Student: How does a binder grip a site where an exposed strand and hydrophobic side chains lie among charged residues? The target is a bacterial DUF3997 domain-containing protein, and the binder is a 64-residue minibinder.

Target: MFINRKGLKISVLMALMLLLAGCGPSDERLVGPYLLAHIDSQKDMYLCYELPEGNCVGRIQKTVFAVGWDERYIVAKRHPDNDRKIVQYFFLEMEKDSVTGPMTEESFHQHARLLGLPAFSKTIRQLE

Starting binder: GIFVMYDDDTNTYKVRKPYKEGGKNKIGIIELPADDPDFTAINALEYVASLSDEEVIKILEANQ

Predicted starting complex, target first:
Amino acid sequence: MFINRKGLKISVLMALMLLLAGCGPSDERLVGPYLLAHIDSQKDMYLCYELPEGNCVGRIQKTVFAVGWDERYIVAKRHPDNDRKIVQYFFLEMEKDSVTGPMTEESFHQHARLLGLPAFSKTIRQLE
Amino acid sequence: GIFVMYDDDTNTYKVRKPYKEGGKNKIGIIELPADDPDFTAINALEYVASLSDEEVIKILEANQ
């Protein structure tokens, strides 16, 4: 029940409800339209681009276990095929919505130096 | 919401589709072949978005 029909509180509550309805229960917004999401397993973490009505289109396949971002780039690491011994590196340029990868750690560090990529700032420890 | 991701190992689009069955909210995974030259992630999303709950249920039962 709305306590106050006037003012910003009602608008904020409605916006929050729409955001929750548009994102899945485990979806987490990183920056702008980019989300971390899984389908039906905590082992299936993807990076995706949110569209209107809360739909999302994948950009980096499962299983993403670490990410970082700034105003231009998102960086990500994933284990392909749930193989924790293999790590693939990616970066995404948000202005162009352009993904580069998979690449090795060495290749990633070369790109990071040349482009000024952000550091990894979030690790999903149970997926690492 | 609907989540679509291309899977290059199988050359398919995987689509997470919320649907209702027996009054309960459920999530189904629909896989679509990506061999059509005009088929894109957006087209896969639009196709799945057009499905009724009954159509989603039939697809999921056929894939069991």

Tutor: It has to cover the greasy surface while satisfying nearby polar groups. Initially, binder Ile2 and Val4 pair backbone to backbone with the target strand carrying Cys56 and Gly58, while binder Phe3 and Met5 rest against target Tyr46. All structures and binding effects here are computed estimates, untested by experiment.

Student: Does the variant with I2F, R16L and I29V bind more tightly than the starting design?

Tutor: No; predicted binding is weaker. Binder Arg16, on the second strand, forms a salt bridge with target Asp27 and a hydrogen bond to the target's His38 backbone, which leucine's side chain cannot replace. Binder Ile2 and Ile29 originally meet target Asn55 and Ile39, respectively. The variant has no reliable placement, so blame is uncertain.

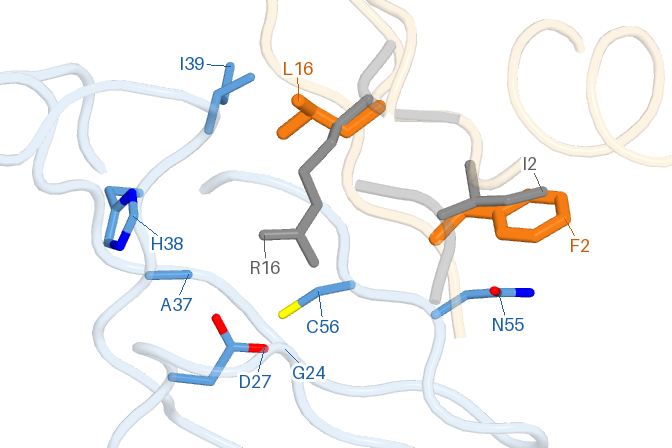
R16L and I2F are laid onto the earlier pose near target Asp27, Ile39 and Asn55, with old side chains gray, new ones orange and target residues blue. The close-ups each come from a single predicted structure, whose polar contacts are dashed; the text counts only contacts that most of the models share.

Student: Up, down, or flat: binding after D9S and N25T?

Tutor: Up, by prediction, making this the running best. Serine removes a negative charge from a binder loop near target Asp81, plausibly easing repulsion. Neither new residue keeps a stable target contact, and their contributions cannot be separated.

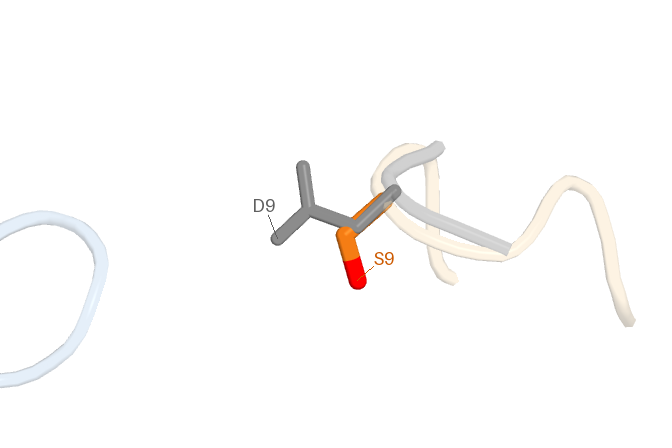
D9S is shown with the old binder laid onto the new pose and no target residue close enough to draw.

Student: Describe how the I2V, D8L and L45M variant binds compared with the running best.

Tutor: It is predicted to bind far more weakly, with no trustworthy pose. Valine shortens binder Ile2 beside target Asn55, leucine removes a loop charge near target Gln61, and methionine reshapes a helix residue skimming target Leu51 and Val57. Any of these could matter.

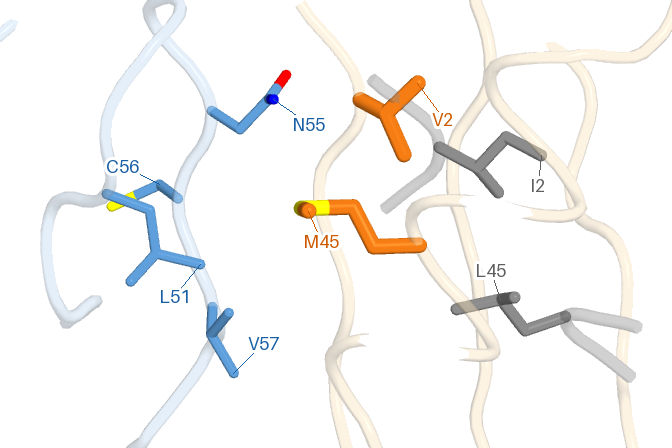
I2V and L45M are shown with target Leu51, Asn55, Cys56 and Val57.

Student: Estimate whether M5Y, R16M and P18F improve, impair, or maintain binding.

Tutor: They likely maintain it, in a shifted modelled pose. Binder Tyr5 still meets target Tyr46 and Gln61. Binder Met16 gives up arginine's polar bonds but lies against target Ile39 and Tyr46, while binder Phe18 reaches target Pro25. New packing may offset the losses; the swaps are not kept.

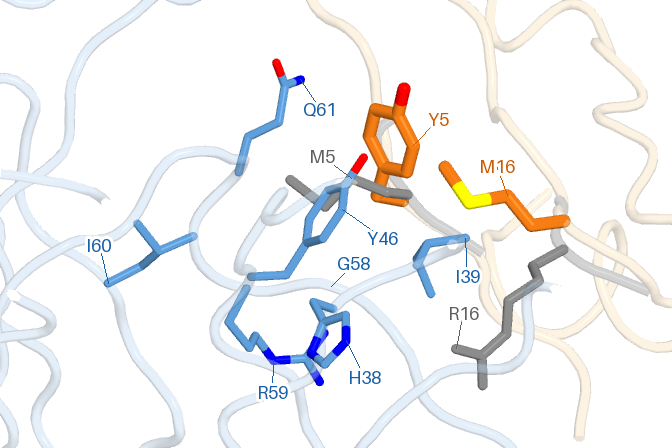
M5Y and R16M are shown with target Ile39, Tyr46 and Gln61.

Student: Can you tell me whether K14V improves or worsens binding?

Tutor: Neither; the prediction looks neutral. Binder Lys14, on the second strand, only grazes target Ile39, and valine finds no lasting partner. The pose shifts, and the running best stands.

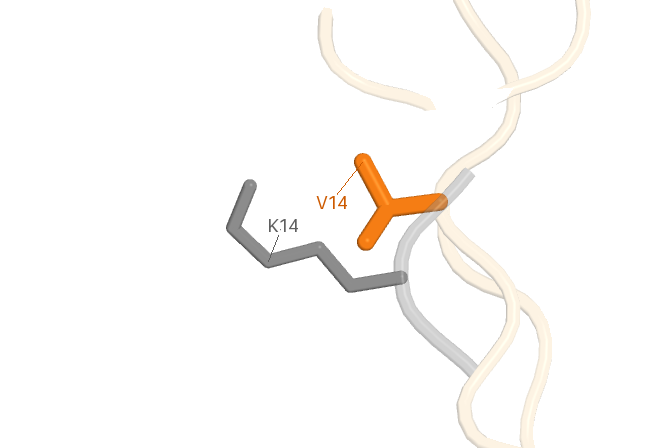
K14V is shown with no target residue close enough to draw.

Student: Does the G1N and D7P variant bind more tightly than the running best?

Tutor: No, predicted binding is essentially unchanged, so neither is kept. Binder Asn1 hydrogen-bonds to the backbone of target Gly54, and the binder's Pro7 backbone to target Gln61. However, binder Phe3 loses target Ile39 and Tyr46, perhaps cancelling the gains.

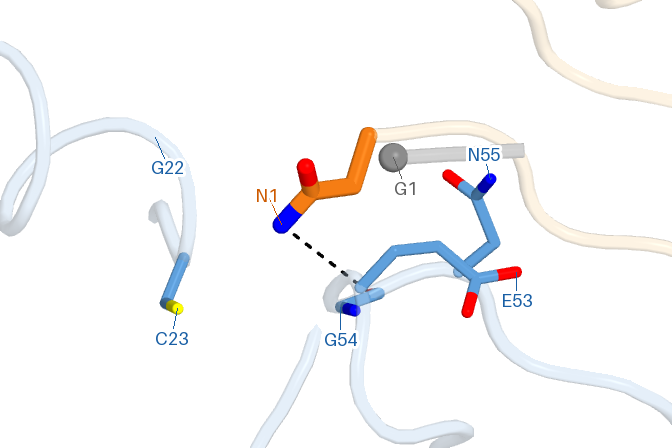
G1N is shown with target Glu53, Gly54 and Asn55.

Student: Up, down, or flat after M5Y and L45H?

Tutor: Far down, by prediction, without a dependable pose. Tyrosine was tolerated at binder position 5 alongside other swaps, so suspicion falls on binder His45, a polar ring where leucine brushes target Leu51 and Val57. That remains an inference.

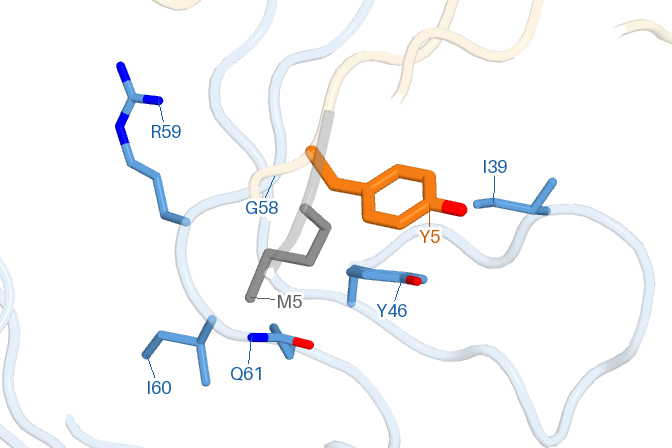
M5Y is shown with target Tyr46, Gly58, Ile60 and Gln61.

Student: Describe binding with V4I, M5E and D7H.

Tutor: It is modelled as weaker than the running best, with uncertain placement. All three alter the binder's first strand. Glutamate puts charge where methionine covers target Tyr46 and Ile60, plausibly a costly place to shed water. Isoleucine adds bulk beside target Val57, and histidine replaces a marginal contact with target Gln61.

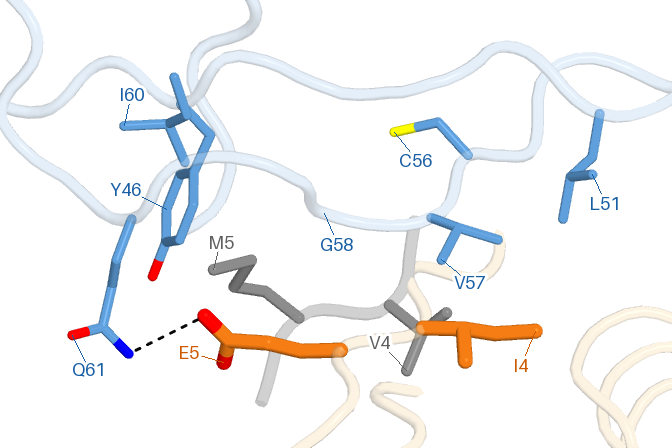
M5E and V4I are shown with target Tyr46, Val57 and Ile60.

Student: Estimate whether F3H improves, impairs, or maintains binding.

Tutor: It is expected to improve it greatly, and becomes the running best. Binder Phe3 spreads across target residues including Ala37, Ile39, Tyr46 and Cys56. Histidine keeps the last two and hydrogen-bonds to that tyrosine. Elsewhere, binder Asp8 gains a salt bridge with target Arg78. This lone swap suggests that the spot favors a ring able to make polar bonds over broader greasy coverage.

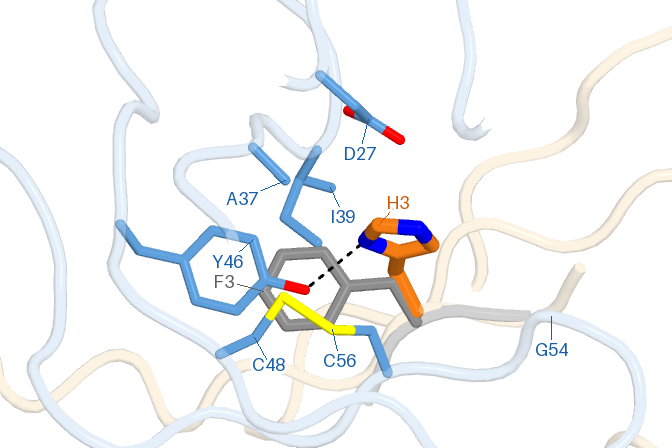
F3H is shown with target Asp27, Ile39, Tyr46 and Cys56.

Student: Can you tell me whether H3V with D8L improves or worsens binding?

Tutor: It worsens predicted binding sharply. Valine still touches target Tyr46 and Cys56 but loses histidine's hydrogen bond, while leucine forfeits the salt bridge to target Arg78. Both polar links vanish together, so their shares are unknown.

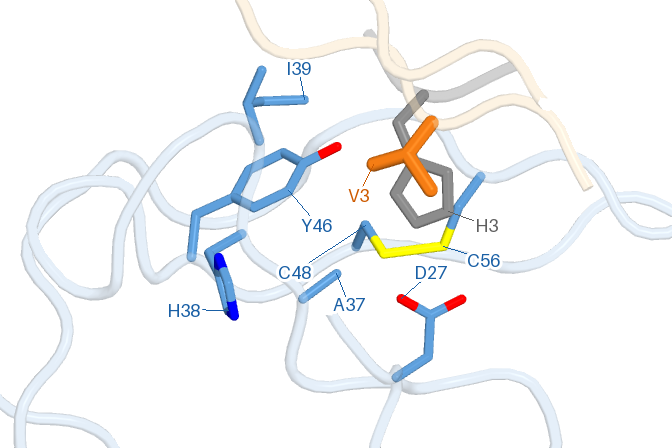
H3V is shown with target Ile39, Tyr46 and Cys56.

Student: Does the I27Q, I42E and N43D variant bind more tightly?

Tutor: Yes, it is predicted to, and all three join the running best. Binder Glu42, on the first helix, lightly touches target Arg59, suggesting charge attraction; binder Gln27 and Asp43 have no stable target partners. Binder His3 also switches its hydrogen bond from target Tyr46 to Asp27. These contacts single out no swap.

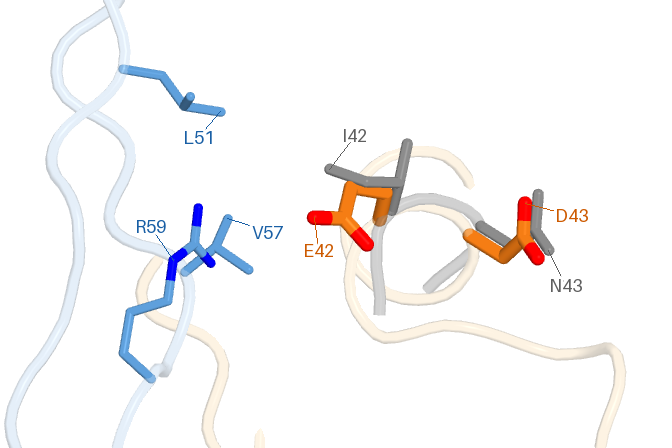
I42E and N43D are shown with target Leu51, Val57 and Arg59.

Student: Up, down, or flat after S9D and R16V?

Tutor: Steeply down, in the prediction. Binder Asp9 gains a salt bridge to target Lys62 and a hydrogen bond to the target's Asp81 backbone, but sits near that residue's negative charge. Binder Val16 retains target Ile39 while losing arginine's hydrogen bond to the target's His38 backbone, a possible anchor.

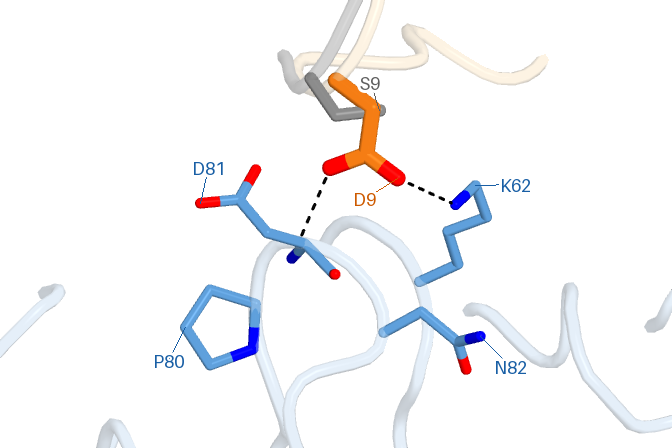
S9D is shown with target Lys62 and Asp81.

Student: Describe how the H3M, M5W and Y6L variant compares.

Tutor: It is expected to bind far more weakly than the running best. Binder Met3 loses the hydrogen bond to target Asp27. Bulky binder Trp5 keeps target Ile39 and Tyr46 but leaves Gln61 and Lys62, although binder Leu6 meets that glutamine. Binder Val4 and Arg16 also lose hydrogen bonds, suggesting a broadly disturbed fit.

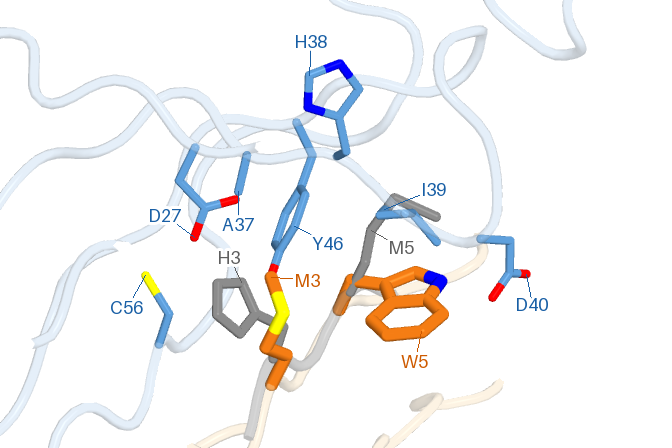
H3M and M5W are shown with target Asp27, Ile39 and Tyr46.

Student: Estimate the effect of S9D, T25N and K58E.

Tutor: They likely maintain modelled binding, and are not kept. Binder Asp9 again mixes attraction to target Lys62 with repulsion from Asp81, while binder Asn25 and Glu58 make no lasting target contact. Tolerance of S9D here points toward R16V in the earlier drop, and suggests that any benefit from serine depends on context.

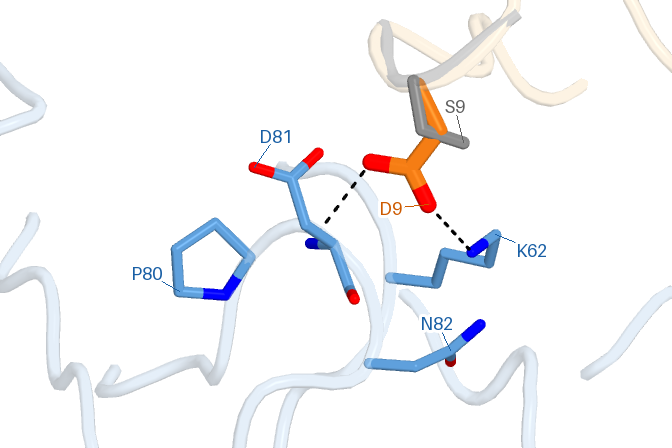
S9D is shown with target Lys62, Pro80, Asp81 and Asn82.

Student: Does S9H improve or worsen binding?

Tutor: Neither; it is predicted to be neutral, so serine stays. Both residues touch target Asp81, and histidine adds a hydrogen bond to it. Competition from water may make that bond worth little.

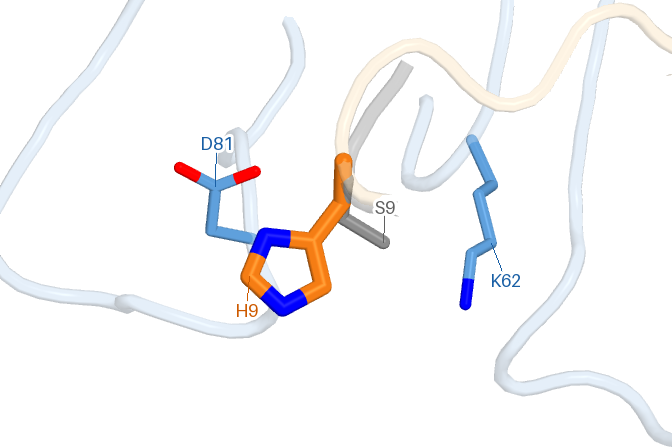
S9H is shown with target Lys62 and Asp81.

Student: Does the L45I variant bind more tightly than the running best?

Tutor: No; computed binding is weaker. Either helix residue rests against target Asn55, and binder Val4 even gains target Val57, so the contacts do not explain it. Isoleucine's branching near the backbone may suit the helix less well.

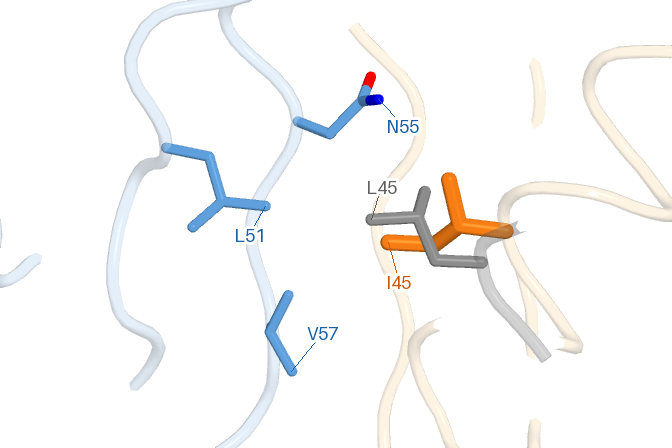
L45I is shown with target Leu51, Asn55 and Val57.

Student: Which design is best overall?

Tutor: The one carrying F3H, D9S, N25T, I27Q, I42E and N43D. It is predicted to bind far better than the start, with a confidently modelled interface.

Final binder: GIHVMYDDSTNTYKVRKPYKEGGKTKQGIIELPADDPDFTAEDALEYVASLSDEEVIKILEANQ

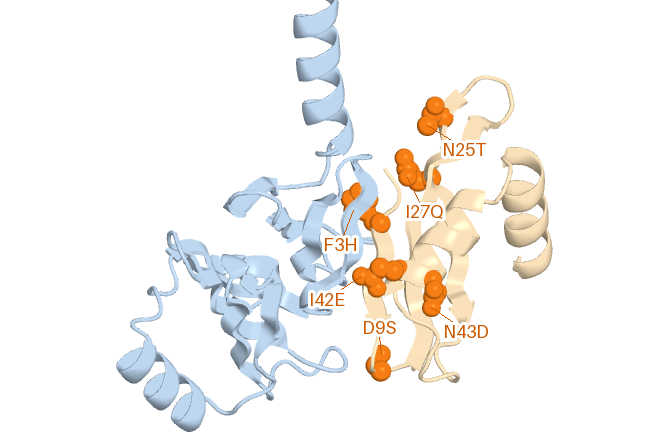
The final complex shows the target in pale blue and the binder in pale orange, with side chains that differ from the start as orange spheres.

Student: What does this target want from a binder?

Tutor: The predictions favor backbone pairing from binder Ile2 and Val4 to target Cys56 and Gly58, supported by well-placed polar groups. The clearest preference is histidine at binder position 3, within reach of target Asp27 or Tyr46. Combined swaps also suggest keeping an uncharged packing residue like binder Met5 over target Tyr46, binder Asp8 opposite target Arg78, and binder Arg16 against target His38 and Ile39. Leucine is favored at binder position 45, while positions 9 and 14 are more forgiving.

The predictions argue against charge at binder position 5 and against trading the polar anchors for hydrophobic side chains without compensating contacts.